Side-chain replacements in a minibinder against a Pseudomonas chemotaxis protein

The target, a Pseudomonas chemotaxis protein or one domain of it: MKVSLSVAGLARSNESEKNSDIGESDLSATIRQLLKLIRELKAQLAEKMAELQALMAQQGLDAETRQMRAQALQTEVGSLSGALSSANAQLVKVIREEGLSAEQSASIASLM

The starting 84-residue minibinder: DEADDELFFDPEEFEAFQKQLSAFIIRYVANRIDSKDDLKRFAERAVSAIASNAGIDDDPKIRRLENYINRMFERYERVIRSVD

Modelled complex:
Amino acid sequence: MKVSLSVAGLARSNESEKNSDIGESDLSATIRQLLKLIRELKAQLAEKMAELQALMAQQGLDAETRQMRAQALQTEVGSLSGALSSANAQLVKVIREEGLSAEQSASIASLM
Amino acid sequence: DEADDELFFDPEEFEAFQKQLSAFIIRYVANRIDSKDDLKRFAERAVSAIASNAGIDDDPKIRRLENYINRMFERYERVIRSVD
């Protein structure tokens, strides 16, 4: 028998370590959640770009299969890019709604 | 061309793009840009900085980047107007 941690539990633990700087900030909960989402989307995009790079380096793959797989990955990149663009727009909205100080804005710049 | 909204990222272009974009997003909010002429100039600076740092000098790629950045700031203007 073994003690199982849920994937959500492991993700929360790992996210807490990565995002401790965001959690320690004096920014609102809404902005902190948006920054965490933006970081997650950036990481997913970087992973897909690395998958594209690995695909282009793969030997023994015919050109048609490579192009089909590259197109699928590029579609995923487009979807993630759209989600990231929307998250950035929401961040702009919330920053303006909250009327942040220059110091708070500088903190957001350092945490992106 | 059909790819006006599509922006291709290789890993180095993506990293450079995200660094510059983040800086310009915060500058946009901090500067409270009020006129369309000022926004156009700000967007031009963003495009130039991103293209330079990512090594993009290909005219079709620059045009796609311009379209993306202009659409992005037009969206931000609508978002800001909805708050005011």

The site is largely helical. At the start, binder helix 2 lies against the target's Lys42 to Gln53 stretch and reaches its Asn88, Val92, Ile95, Ile108, Ala109 and Met112. Binder helix 4 meets target residues from Ser85 to Glu97. All structures and outcomes here are computed predictions, with no experimental measurements behind them. Each mutant is built on the current lead, the best binder so far.

1. Should the mutant with Glu6→Ile, Glu15→Met and Ile26→Val be considered a downgrade from the starting design? No, it is a predicted upgrade and becomes the current lead. Neither glutamate has a steady partner, whereas Ile6 packs against target Met49 and Met15 against target Lys42 and Ala46. The smaller Val26 keeps target Ile108 and Ala109 and trades Met112 for Ser105. The pose shifts: binder Leu7 reaches target Leu52, binder Asp10 hydrogen-bonds to target Gln53, and binder Arg75 leaves target Ser86 and Ala89. Added nonpolar packing plausibly helps, but no single replacement can take the credit.

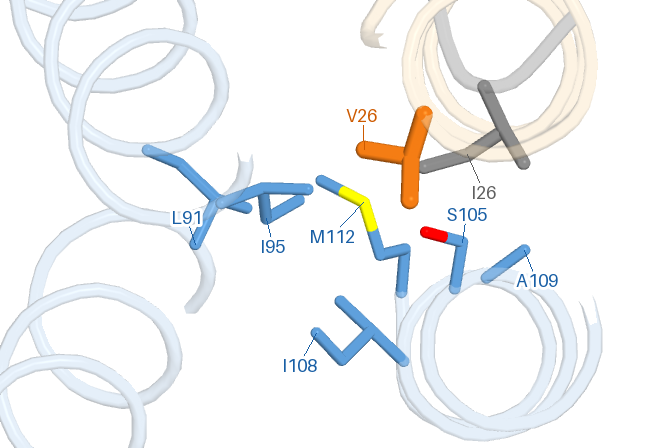
Ile26→Val, with the old side chain gray, the new one orange and target residues blue, including Ser105, Ile108, Ala109 and Met112. Dashes in these pictures mark polar contacts in a single prediction; the description keeps to bonds found in a majority of the models.

2. What do Ile25→Trp, Arg75→Tyr and Tyr76→Thr do to the strength of the complex? They are predicted to weaken it and are dropped. Trp25 rests on target Val92, which isoleucine only grazes, and Tyr75 covers target Ser85, Ser86 and Ala89, where arginine just brushes Ser85. Thr76 keeps target Ala89 but exchanges Asn88 for Val92. Losing the ring at binder position 76 may outweigh the added contacts.

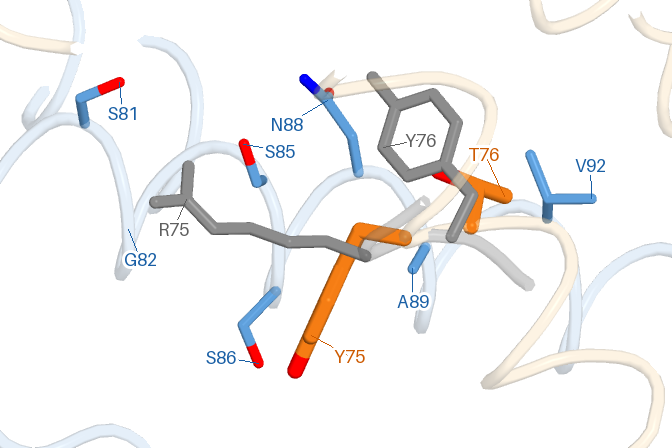
Tyr76→Thr and Arg75→Tyr beside target Ser85, Ser86, Asn88, Ala89 and Val92.

3. Would you expect Met15→Phe, Ala30→Gln and Ile80→Lys to help this binder engage the target? No, they are expected to hinder engagement, so the current lead stands. Gln30 gains target Ser105, but Phe15 loses methionine's hold on target Lys42 and Ala46. Lys80 gives up target Val92 and only skims Arg96, a like charge. Either loss of nonpolar packing could be responsible.

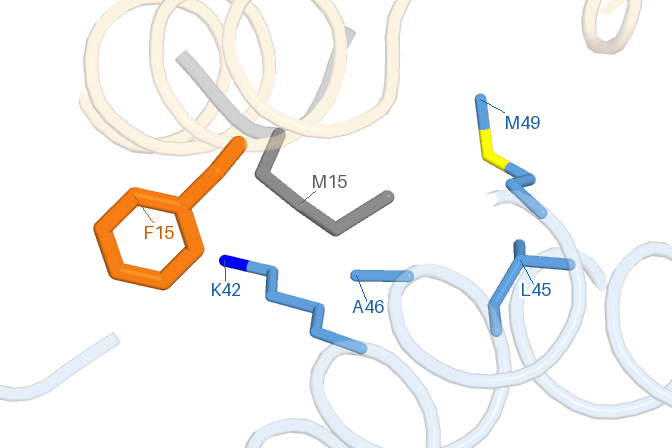
Met15→Phe with target Lys42, Leu45, Ala46 and Met49.

4. Do Glu2→Asp and Gln18→Leu reduce the binder's affinity for the target? No, they raise the predicted affinity, and both are kept. Asp2 retains the hydrogen bond to target Ser81 and also packs against it, while binder Ala3 gains target Val77. Leu18 lies against target Lys42, as glutamine does, and may better suit the lysine's hydrocarbon stem. The two effects cannot be separated.

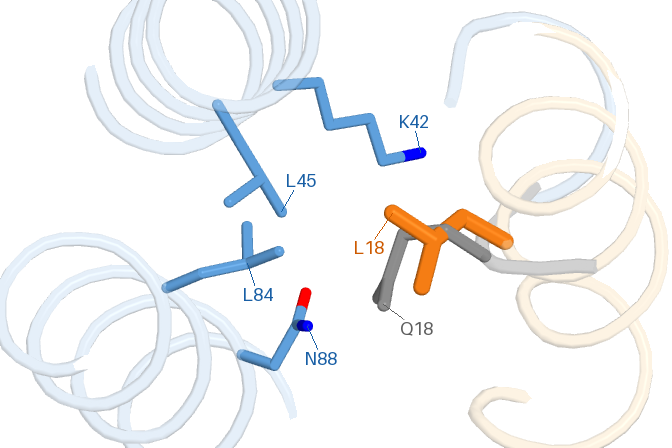
Gln18→Leu with target Lys42, Leu45, Leu84 and Asn88.

5. If the Met72→Gln mutant were made, would it lose grip on the target? No, its grip is predicted to tighten, and Gln72 joins the current lead. Methionine makes only glancing contact with target Ser85, whereas glutamine hydrogen-bonds to it. This replacement stands alone, and the likely reason for the gain is that an amide suits the serine hydroxyl better than a thioether does.

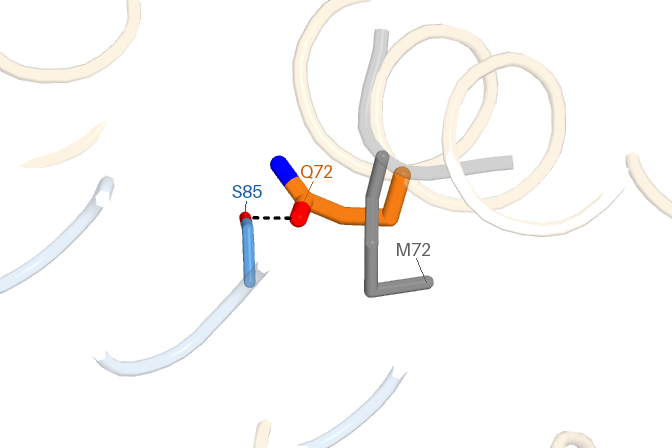
Met72→Gln beside target Ser85.

6. Should you prioritize the mutant with Leu7→Lys, Val26→Ile, Tyr76→Phe and Ile80→Val when choosing which binders to make? No, set it aside, as computed binding falls. Lys7 gives up most of leucine's packing with target Met49, Leu52, Gln74 and Val77, and the shorter Val80 loses target Val92. Ile26 adds target Ile95 and Ile108, while Phe76 keeps target Asn88 and Ala89 but lacks a hydroxyl. The contacts do not single out a cause.

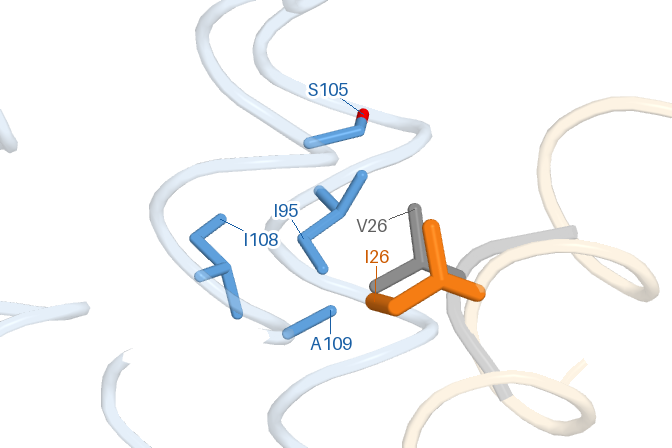
Val26→Ile with target Ile95, Ser105, Ile108 and Ala109.

7. Does Asp10→Ser count as a downgrade from the current lead? No, it is predicted to be essentially a lateral move, and Asp10 stays. Serine loses the hydrogen bond to target Gln53 and only brushes target Met49, while binder Pro11 also parts from that glutamine. These contacts appear to be worth little, perhaps because water can satisfy the same polar groups.

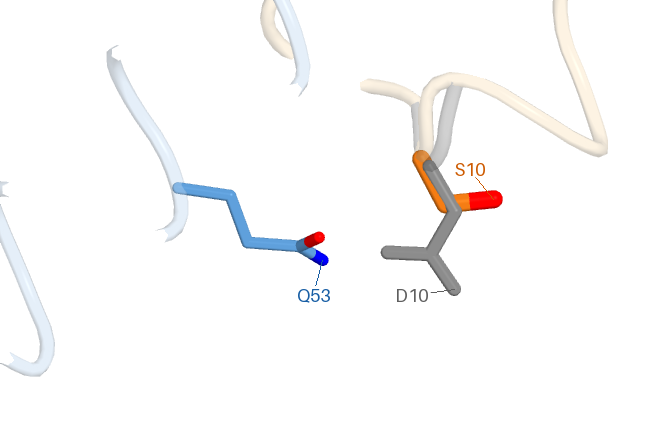
Asp10→Ser beside target Gln53.

8. How do Asp2→Thr, Val26→Met and Tyr76→Arg affect the strength of the complex? They weaken the modelled complex greatly and are discarded. In the current lead, Asp2 bonds to target Ser81, Val26 sits against target Ser105 and Ala109, and Tyr76 covers target Asn88 and Ala89. The mutant cannot be placed reliably on the target, so there are no new contacts to explain the fall.

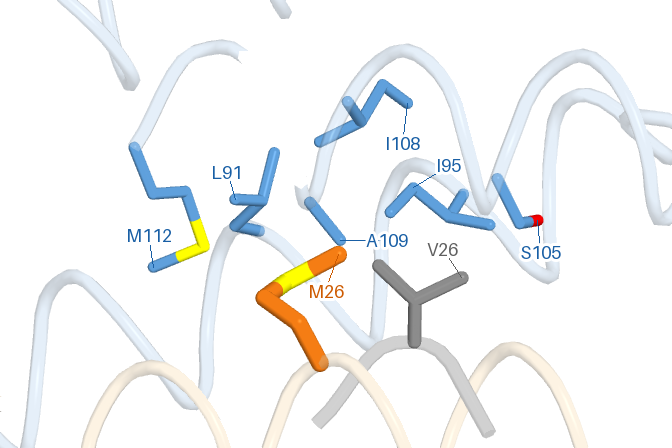
Val26→Met with target Ile95, Ser105, Ile108, Ala109 and Met112.

9. Would you expect Leu7→Ile, Pro11→Met, Val29→Trp and Ile80→Asp to help engagement? No, they are predicted to hinder it severely, and none is kept. No trustworthy pose emerges. In the current lead, Leu7 and Pro11 both meet target Met49, while Val29 and Ile80 both meet target Val92 and Arg96. Putting a bulky ring and a charge beside that target valine could be disruptive, though this is conjecture.

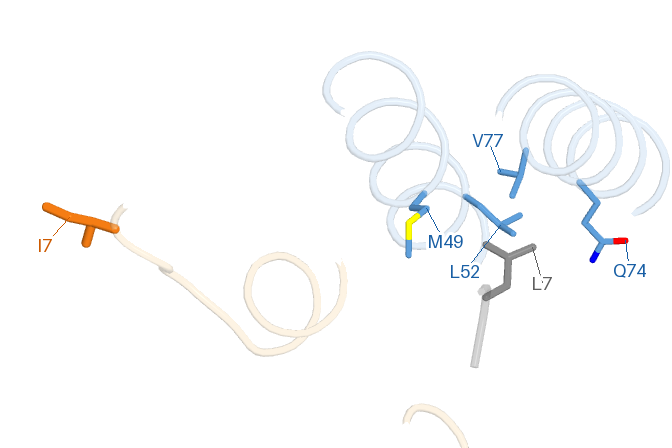
Leu7→Ile, with the mutant laid onto the earlier design's pose, near target Met49, Leu52, Gln74 and Val77.

10. Do Leu7→Trp and Val26→Tyr reduce affinity for the target? Yes, predicted affinity drops sharply, and the current lead stands. Trp7 reaches target Met56 but loses Met49 and Val77. Tyr26 retains target Ser105 but loses Ala109. Binder Ser22 gains a hydrogen bond to target Lys42, while binder Lys19 loses its bonds to the backbone of target Ser110 and Met112. The large rings may keep the binder from seating closely.

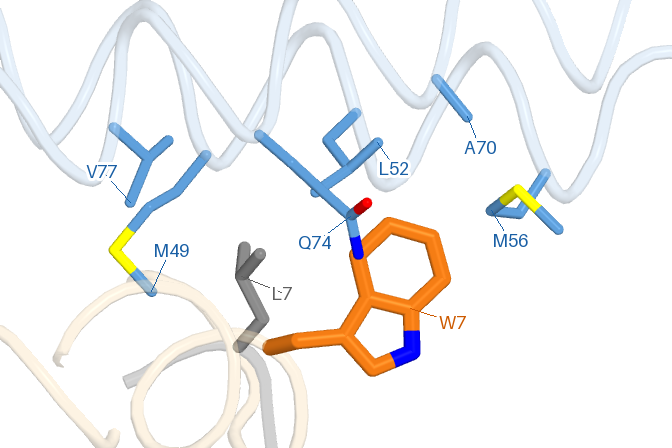
Leu7→Trp with target Met49, Leu52, Met56, Gln74 and Val77.

11. Would a Val79→Met mutant lose grip on the target? No, its modelled grip stays about the same, and Val79 is retained. Both side chains lie against target Ala89 and Lys93, although binder Val83 loses its contact with that lysine in the mutant. The longer side chain seems tolerated but finds no new partner.

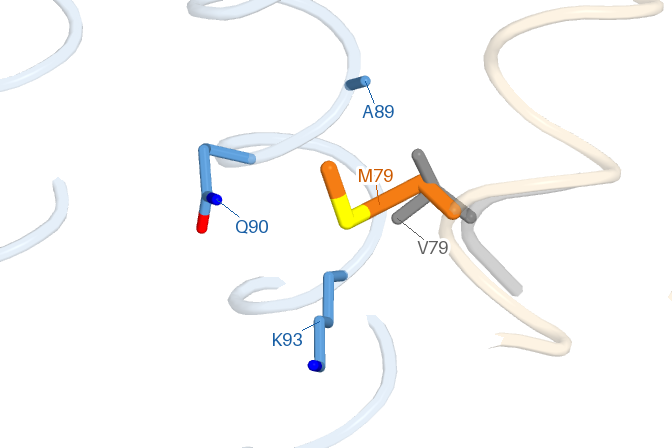
Val79→Met with target Ala89, Gln90 and Lys93.

12. Does Val26→Tyr alone deserve priority among binders to make? No, predicted binding falls, so Val26 stays. Tyrosine keeps target Ser105 and Ala109 and adds Ala106, yet binder Lys19 again loses its hydrogen bonds to the backbone of target Ser110 and Met112. The ring may act as a wedge here. The fall is smaller than in mutant 10, suggesting that Trp7 carries a further cost, at least alongside Tyr26.

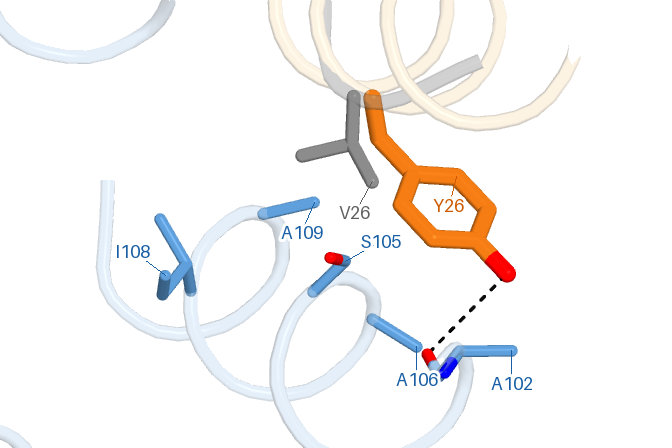
Val26→Tyr with target Ser105, Ala106, Ile108 and Ala109.

13. Is the mutant with Leu7→Val, Pro11→Leu and Ser22→Thr a downgrade from the current lead? Yes, it is a computed downgrade and is not kept. Val7 loses target Met49 and Val77, and Leu11 trades target Met49 and Gln53 for Ala46. Thr22 gains a hydrogen bond to target Lys42, but binder Asp10, Met15 and Lys19 lose target Gln53, Leu45 and Ser110, respectively. Such scattered losses suggest that binder helix 2 sits less well.

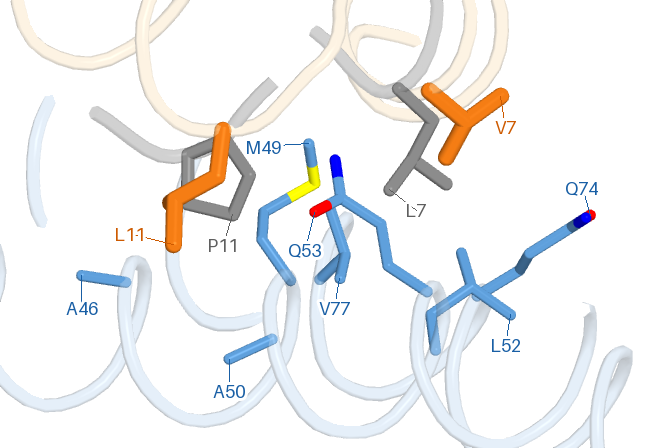
Pro11→Leu and Leu7→Val with target Ala46, Met49, Ala50, Leu52, Gln53, Gln74 and Val77.

14. What does Leu7→Lys alone do to the strength of the complex? Nothing notable is predicted, and Leu7 stays. Leucine touches target Met49, Leu52, Gln74 and Val77, whereas lysine merely skims Gln74, so the contacts do not explain the result. This packing appears dispensable, which points to the other replacements in mutant 6, or their combination with Lys7, as the source of that decline.

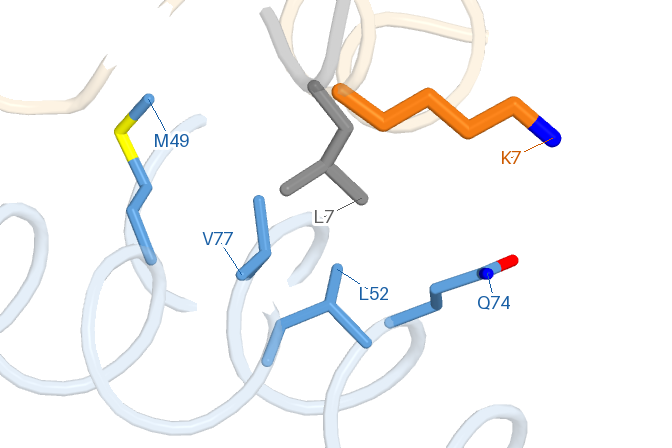
Leu7→Lys with target Met49, Leu52, Gln74 and Val77.

15. Would you expect Val29→Ala, Val47→Thr, Asn70→Ser and Val83→Leu to help the binder engage? Yes, they are predicted to help, and all four enter the current lead. Ala29 keeps target Val92 and Ile95, and the binder backbone at Tyr28 and Ala29 now hydrogen-bonds to target Arg96, although binder Ile80 loses that arginine. Leu83 keeps target Lys93 and adds Gln90. Binder positions 47 and 70 have no steady target contact before or after. The smaller alanine may allow a closer approach, but its effect is not isolated.

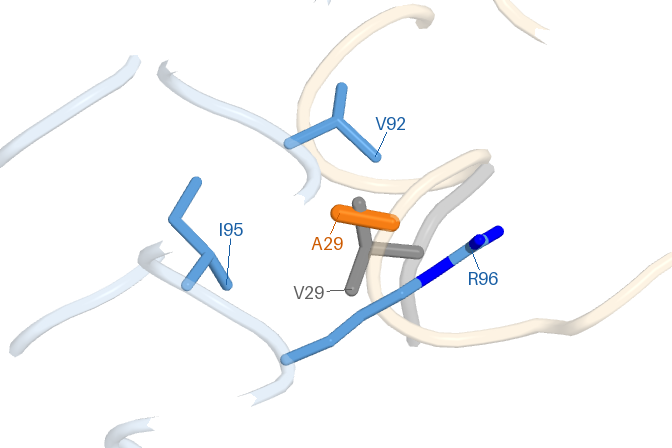
Val29→Ala with target Val92, Ile95 and Arg96.

16. Do Ala23→Phe and Leu83→Ile reduce the binder's affinity? No, they leave computed affinity about as it is, and neither is adopted. Phe23 settles on target Ala109, which alanine scarcely reaches, while Ile83 loses target Gln90 and Lys93. Binder Lys19 also loses its bond to the backbone of target Met112. Gains and losses may cancel, or each may be small.

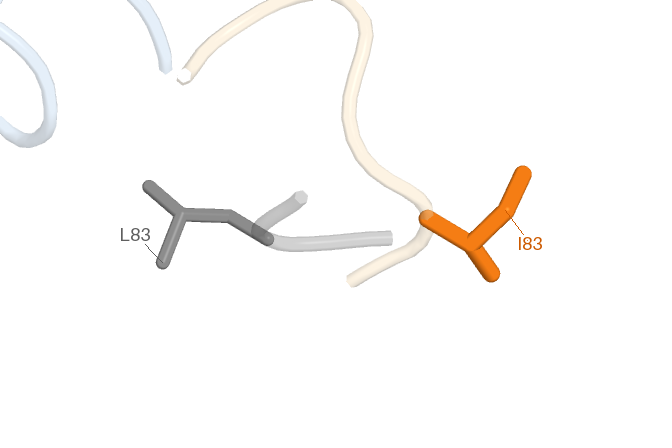
Leu83→Ile, with the old binder laid onto the new pose and no target residue close enough to draw.

17. If the mutant with Leu7→Ile, Val26→Ala and Ala29→Met were made, would it lose grip on the target? Yes, its grip is predicted to loosen greatly, and the current lead stands. Ile7 keeps only target Gln74, and Ala26 only target Ala109. Met29 still meets target Val92 and Ile95, but its backbone no longer bonds to target Arg96. Binder Lys19 also loses target Ser110. Too little bulk at binder position 26 and too much at 29 is one plausible reading.

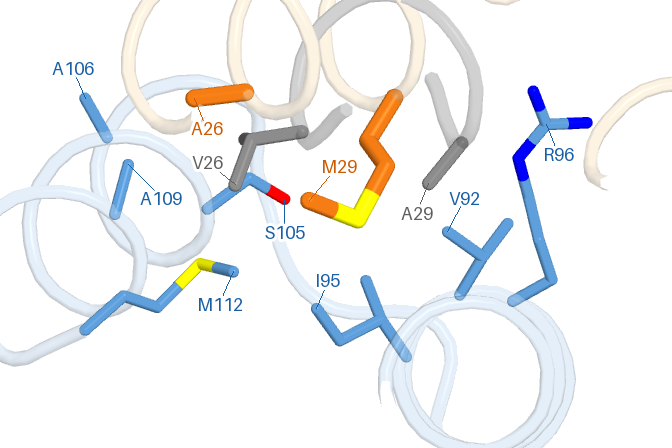
Ala29→Met and Val26→Ala with target Val92, Ile95, Arg96, Ser105 and Ala109.

The best design overall is mutant 15, which also carries the replacements from mutants 1, 4 and 5 and is predicted to bind far better than the starting design.

Its sequence: DDADDILFFDPEEFMAFLKQLSAFIVRYAANRIDSKDDLKRFAERATSAIASNAGIDDDPKIRRLENYISRQFERYERVIRSLD

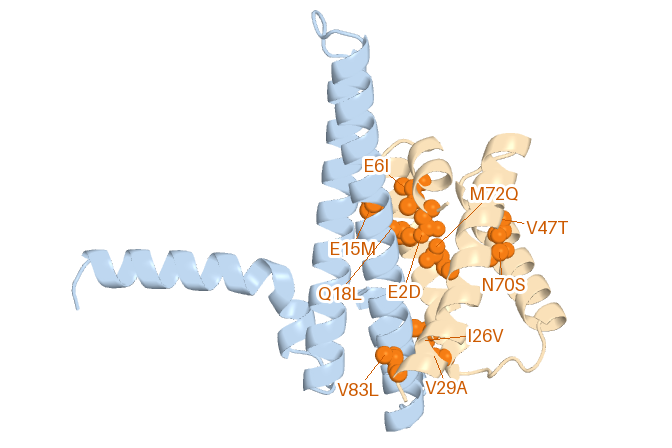
The whole final complex, with the target pale blue, the binder pale orange and side chains that differ from the start as orange spheres.

The predictions favor a binder whose helix 2 presents a mostly nonpolar face, with Pro11, Phe14, Met15 and Leu18, joined by Ile6 from helix 1, covering the target's Lys42 to Gln53 stretch. Further along, they favor modest size: valine at binder position 26 against target Ser105, Ile108 and Ala109, and alanine at 29 against target Val92 and Ile95. On binder helix 4, they favor Tyr76 at target Asn88 and aliphatic side chains at 79, 80 and 83 along target Ala89 to Lys93. Most of these preferences come from combined replacements and remain tentative.

The clearest polar preference is glutamine at binder position 72, bonding to target Ser85. The favored design also has hydrogen bonds from its Asp2 to target Ser81, from its Lys19 to the backbone of target Ser110 and Met112, and from its own backbone to target Arg96. Binder positions 7, 10 and 79 tolerate lysine, serine and methionine, respectively.

The predictions disfavor tyrosine at binder position 26, especially with tryptophan at 7. Less certainly, they disfavor other departures from Val26, bulky side chains at 29, replacing Tyr76, and a charged or shorter side chain at 80. Extra contacts alone are a poor guide to predicted binding, since a side chain can gain partners while costing the binder others elsewhere.